Nanobody design against a DUF1476 domain-containing protein

The target, a DUF1476 domain-containing protein from Planctomycetota: MSESGFERREEGFEAKFQAEGDQKFRLEMRRDKLFAQWVSGQLELSGEDAEDYAKTVIRADLQEPGDQDVIAKVQADLAAKGIEISAAELQEELDLCAEDAAAENG

The starting nanobody, numbered sequentially along its chain: QVQLVESGGGLVQAGDSLRLSCAASGLISRLDILGWFRQAPGREREFVASIDAGDGSTYGTDSVKGRFAISRDNAKNTMYLQMNSLKPEDTAVYYCAAIDIGYPDGVEPYWGQGTQVTVSS

In silico complex, binder last:
């Protein structure tokens, strides 16, 4: 009886660990989508063009850990349209998007 | 709603090949990004490869480039990960994933339950 209780507690811990990992992934993807929406506004994209752009941002973040590849991609996209926004400013906006994603977690 | 089931994992030797399959219960052509992730013991889940459901473009992380290839067969509603020149460091539970980014309120990822790949030296 006691050994079964121990095994059940371990199973619950493993399930919680997977759920927490899934939540982190969802929050990161939500952050990326919010960030891409903001960037789309700067690029004057709307509708399907903005949705397609968001996919490129999410795909870039999936390829490498950390935010630098996303920042570099977005900065290059903006620069191609003549819009200069520093990496530091883009990081600040990305951080705000992360806060918004966490606050909208309902 | 989409359910994903991985298969094809197993125990192999360094240098061997394996092909993982991910069968879906919903049309994968209606999702935006399809991919494979892996998780080794004590490590966080990491990206392996992805394919854009729309234009079919593929990406792979640097550690697997040239060795792994992702593909899909819409008629079979299945995606694949071809893994060549396997190394012990590729040992992990491999998860397929499908991501729907078309919802106004957020991103909806779907995960499989995983298949174990073990590469012995």

Every structure here, and every verdict on whether binding rises, falls or holds steady, is computed rather than measured.

What happens when the starting nanobody takes I33V in CDR1 and Y103E in CDR3? It becomes a poorer predicted binder. Binder I33 lay against target I58, while Y103 only grazed target K33. Valine may reach that hydrophobic neighbor less well, but the variant cannot be placed reliably, so the cause is uncertain.

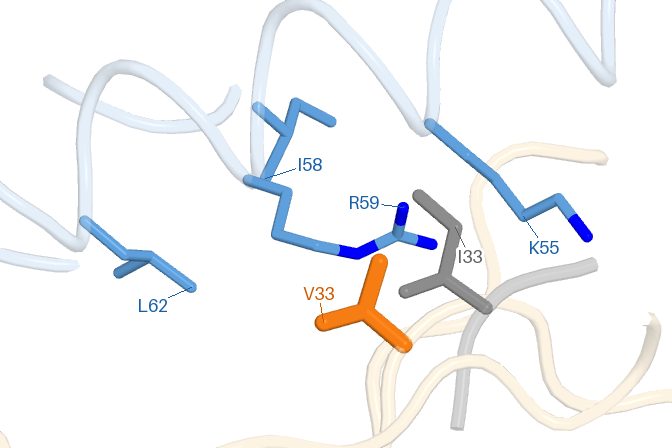
I33V near target K55, I58, R59 and L62, with the old side chain gray, the new one orange and target residues blue. Throughout, dashed lines are the polar contacts of just the one model drawn; the text counts only contacts that most of the models share.

How does the starting design fare with G54K in CDR2 and D105T in CDR3? This is a far better predicted binder, and both replacements are carried forward. Binder G54 had no lasting contact, whereas K54 forms a salt bridge with target E48. T105, like the aspartate before it, just brushes target R30. Binder S50 gains hydrogen bonds to target R59, although D32 and D52 lose salt bridges to target K55 and R59, respectively. The new charge pair plausibly helps, but neither replacement is tested alone.

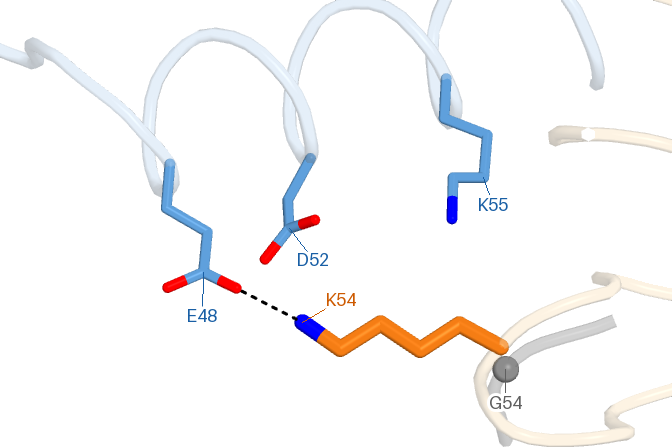
G54K with target E48, D52 and K55.

What do S50Y and D52R, both in CDR2, do to the best design so far? They make it a far poorer predicted binder, with no dependable placement. Binder S50 hydrogen-bonded to target R59, and D52 paired with target K55. Tyrosine may crowd the first site, while arginine would bring positive charge to an already basic patch.

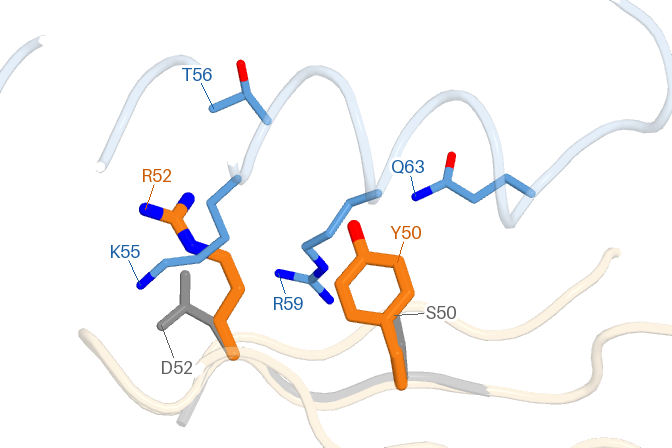
D52R and S50Y laid onto the earlier design's pose, with target K55, T56, R59 and Q63.

And if the replacements are I33P and, in CDR2, Y59F? The result is a poorer predicted binder. Binder I33 rested against target K55, I58 and R59, and proline keeps none of this contact. F59 meets target Q63 as tyrosine did, which makes the proline the likelier cause. Binder S50 also loses its hydrogen bonds to target R59.

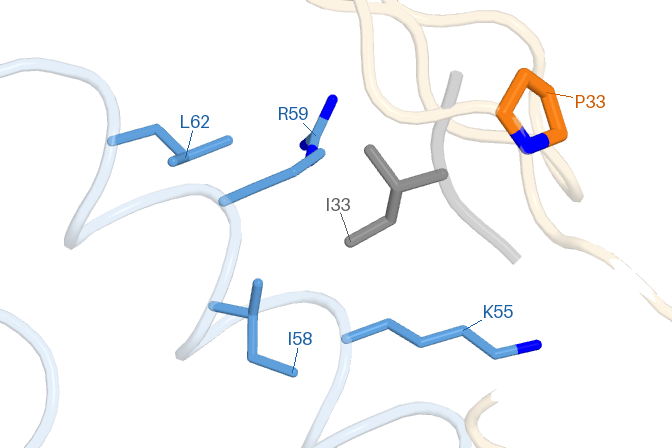
I33P with target K55, I58, R59 and L62.

What comes of S50A with Y59R? A far poorer predicted binder results, and its position on the target is unresolved. Alanine lacks the hydroxyl that binder S50 could offer target R59. Arginine replaces a ring that lay against target Q63 and may be repelled by target R59.

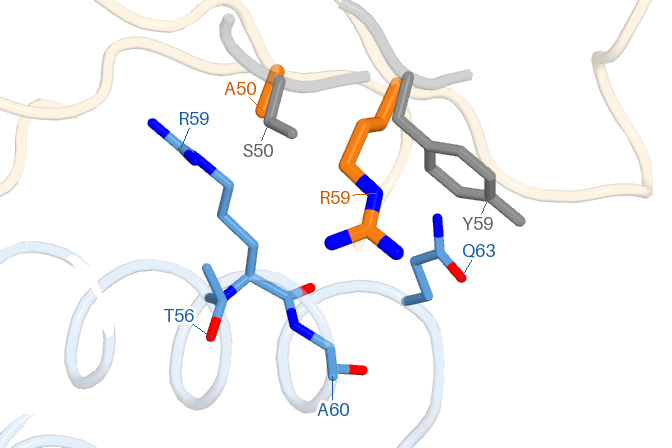
Y59R and S50A with target T56, R59, A60 and Q63.

How does I33V do alongside E108L in CDR3? The pair gives a far poorer predicted binder. Of the isoleucine's contacts with target K55, I58 and R59, valine keeps only the last. Binder E108 formed a salt bridge with target R26, which uncharged leucine hardly reaches. Binder R45 also loses its bridge to target D22, and new bridges elsewhere apparently do not compensate.

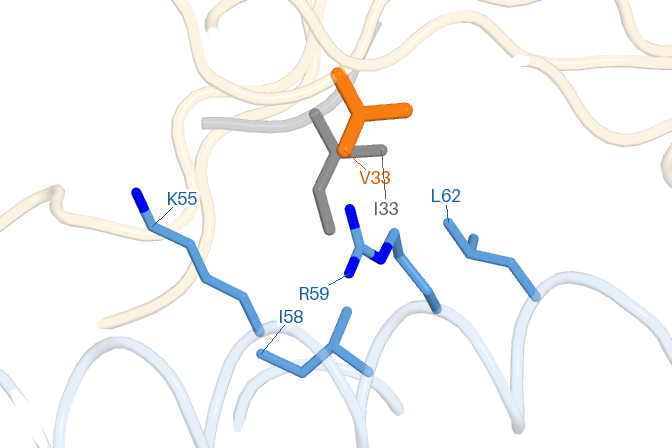
I33V with target K55, I58, R59 and L62.

What is the effect of Y59H and T105W? The variant is a poorer predicted binder. Histidine keeps the tyrosine's contact with target Q63 and adds a hydrogen bond to it. Binder T105 only skimmed target R30, while W105 makes a backbone hydrogen bond with target K33. These apparent gains do not explain the result.

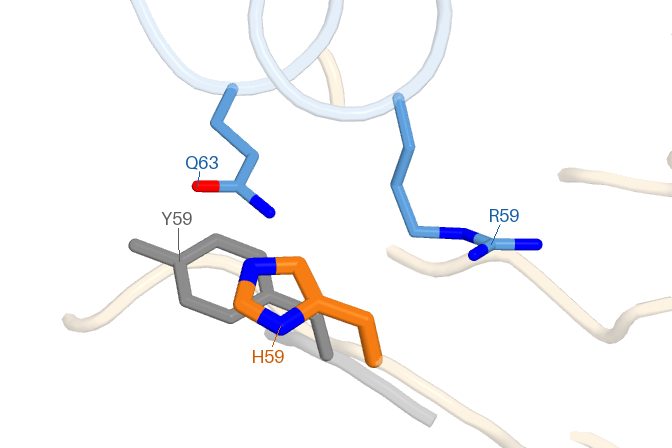
Y59H with target R59 and Q63.

Where do S50R and Y59T lead? They lead to a far poorer predicted binder that settles into no reliable arrangement. Binder S50, which hydrogen-bonded to target R59, becomes a long side chain sharing that residue's charge, probably an awkward match. Threonine also removes the ring that met target Q63.

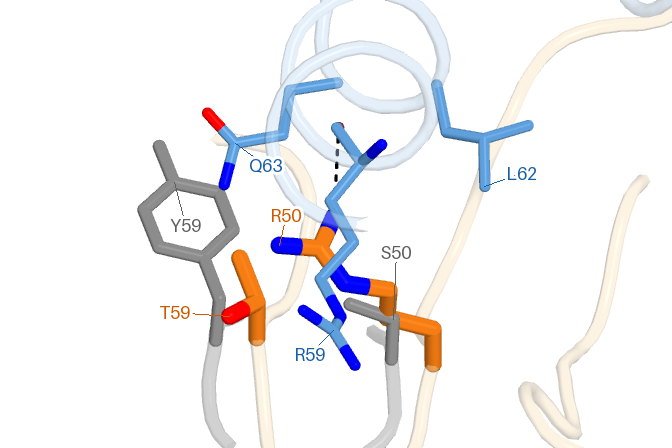
S50R and Y59T with target R59, L62 and Q63.

What about D32L in CDR1 with I99R in CDR3? This is a far poorer predicted binder, without a trustworthy placement. Binder D32 had only marginal contact with target K55, but I99 nestled against target F25 and L62. Putting a charge against those hydrophobic residues seems the likelier problem.

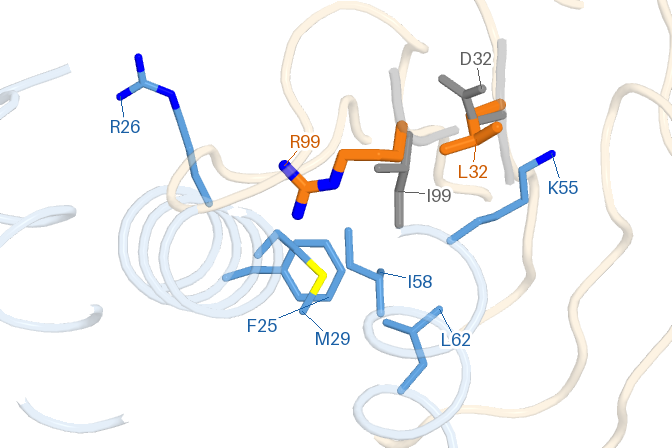
I99R and D32L laid onto the earlier design's pose, with target F25, M29, K55 and L62.

How does E108L fare when paired with R30S in CDR1? It yields a poorer predicted binder. Binder position 30 has no persistent contact as either arginine or serine. Leucine again gives up the salt bridge to target R26, and binder I33 slips off target I58 and R59. Both trials with E108L suggest that the acid at 108 is useful.

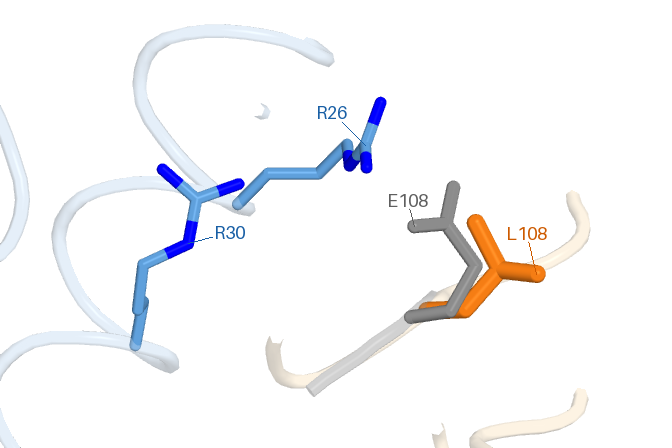
E108L with target R26 and R30.

What follows from Y59Q and Y103S? The design becomes a better predicted binder, and both replacements are carried forward. Binder Y59 lay against target Q63, whereas glutamine lies against target R59. S103 gives up the tyrosine's faint contact with target K33. New hydrogen bonds join binder G60 to target Q63, T105 to target R30 and G106 to target K33. Removing the bulky rings may let the loops settle closer, though the credit cannot be divided.

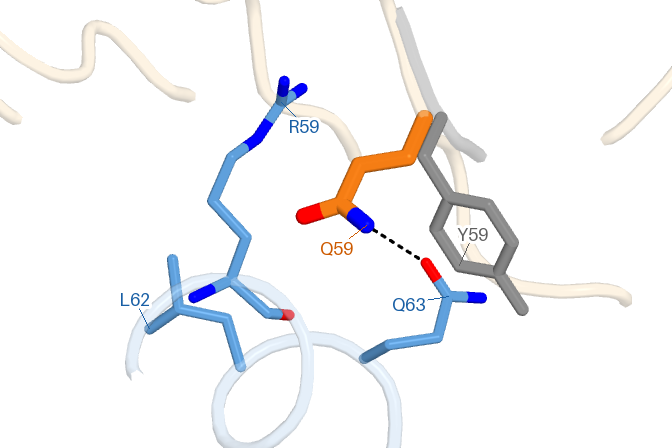
Y59Q with target R59, L62 and Q63.

What if the best design so far now takes Q59Y and E108D? It is a poorer predicted binder. Aspartate keeps the glutamate's salt bridges to target R26 and R30. Tyrosine shifts the contact from target R59 back to Q63, and hydrogen bonds from binder G60 to target Q63 and T105 to target R30 disappear. This points toward glutamine at 59, although the shorter acid could also contribute.

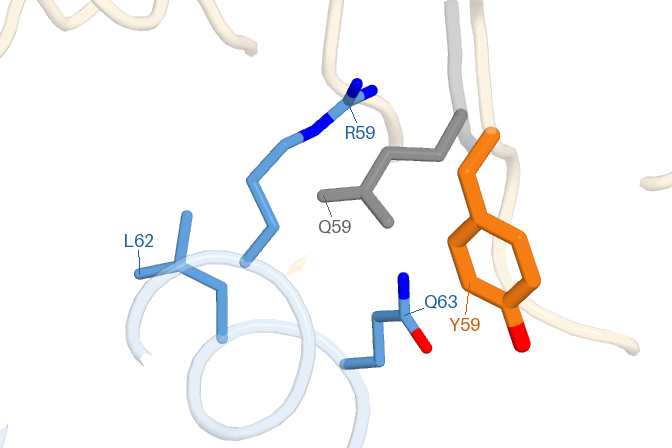
Q59Y with target R59, L62 and Q63.

How do I33R and, in CDR2, T58Y turn out? They produce a far poorer predicted binder whose placement is uncertain. Binder T58 was barely in reach of target R59, while I33 fitted against target K55, I58 and R59. Arginine there would trade a hydrophobic contact for likely repulsion from its basic neighbors.

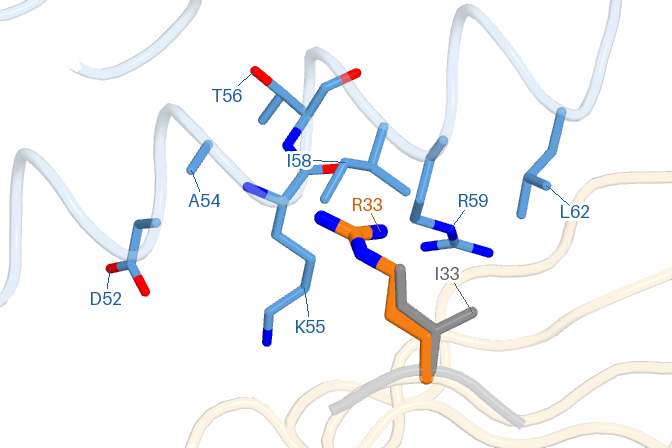
I33R laid onto the earlier design's pose, with target K55, I58, R59 and L62.

What do S57N in CDR2 and G106R in CDR3 bring? The outcome is a poorer predicted binder. Asparagine preserves the serine's hydrogen bonds to target R59. Binder R106 keeps the glycine's backbone bond to target K33 but puts positive charge near target R30, to which binder T105 no longer bonds. That repulsion is a plausible cause.

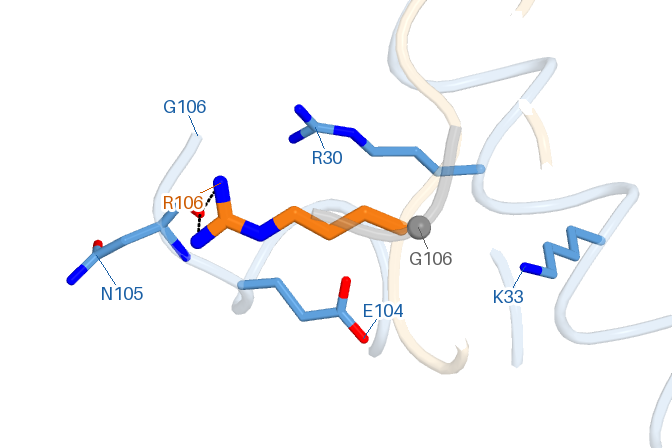
G106R with target R30 and K33.

How does the combination of S57Q and Q59D compare? It is about as good a predicted binder, and the best design so far is retained. Binder Q57 loses the serine's hydrogen bonds to target R59, and S50 loses its own. Where Q59 simply lay against target R59, D59 forms a salt bridge with it and hydrogen-bonds to target Q63. The gains and losses may cancel.

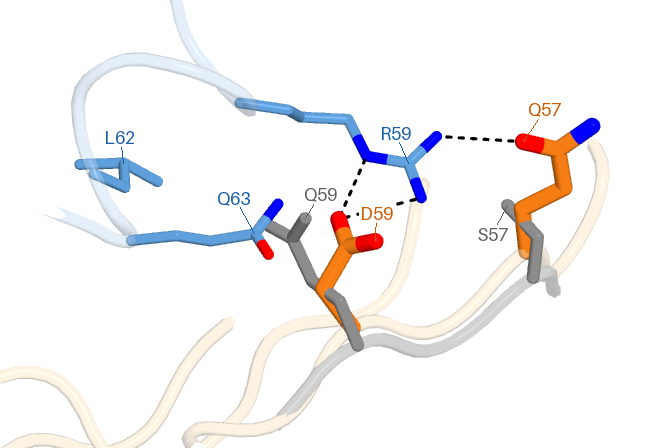
Q59D and S57Q with target R59, L62 and Q63.

What happens with D52V and S57V? The variant is a far poorer predicted binder. Binder V52 leans on target R59 but cannot keep the aspartate's salt bridge to target K55. V57 loses the serine's hydrogen bonds to target R59, and those from binder S50 go too. Binder D32 picks up a bridge to target K55, yet this charged patch seems to need more polar partners than remain.

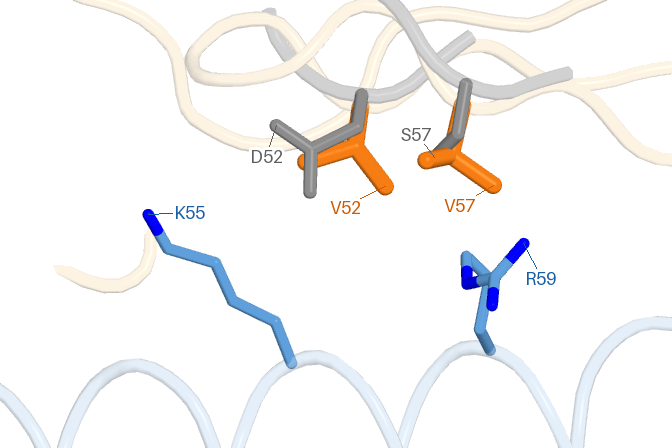
D52V and S57V with target K55 and R59.

How does S50Y do with G102Q in CDR3? Together they make a far poorer predicted binder. Like serine, Y50 hydrogen-bonds to target R59, and it also presses against that residue and target Q63, but the backbone bond is lost. Binder G102 only neared target K33, while Q102 touches target E51. Binder S57 loses its hydrogen bonds to target R59, suggesting that the ring disturbs its neighbors.

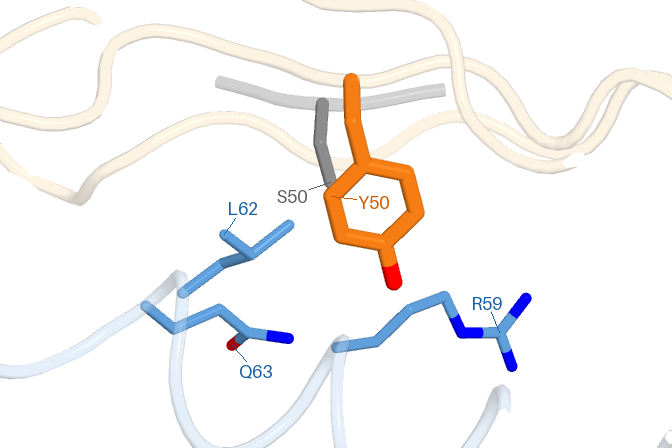
S50Y with target R59, L62 and Q63.

The best design overall carries G54K, Y59Q, Y103S and D105T. It is a far better predicted binder than the start, with a confidently modelled interface.

Its sequence is: QVQLVESGGGLVQAGDSLRLSCAASGLISRLDILGWFRQAPGREREFVASIDAKDGSTQGTDSVKGRFAISRDNAKNTMYLQMNSLKPEDTAVYYCAAIDIGSPTGVEPYWGQGTQVTVSS

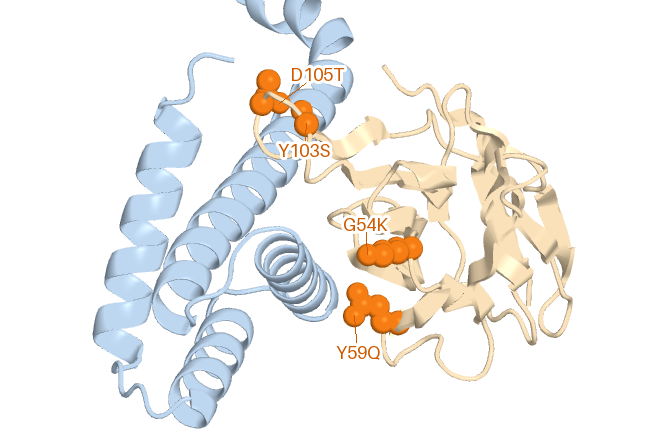
The whole final complex, with the target pale blue, the binder pale orange and side chains that differ from the start as orange spheres.

The predictions favor a hydrophobic center laid across the target's helices. Binder F37, F47, I99, P109 and W111 cover target F25 and L62, while I33 and I101 meet target I58. Around this center they favor complementary charges: binder R45 opposite target D22, D52 opposite target K55, K54 opposite target E48, and E108 opposite target R26 and R30.

Target R59 appears to want compact polar partners, with serine at binder positions 50 and 57 and glutamine at 59, where aspartate may also serve. In CDR3, the favored design has small residues at 103, 105 and 106, with the latter two hydrogen-bonding to target R30 and K33. Since replacements came in pairs, these preferences are inferences. The predictions argue against replacing binder I33 or S50, removing the acids at 52 and 108, putting a charge at 99, or adding arginine near target R30, K55 or R59.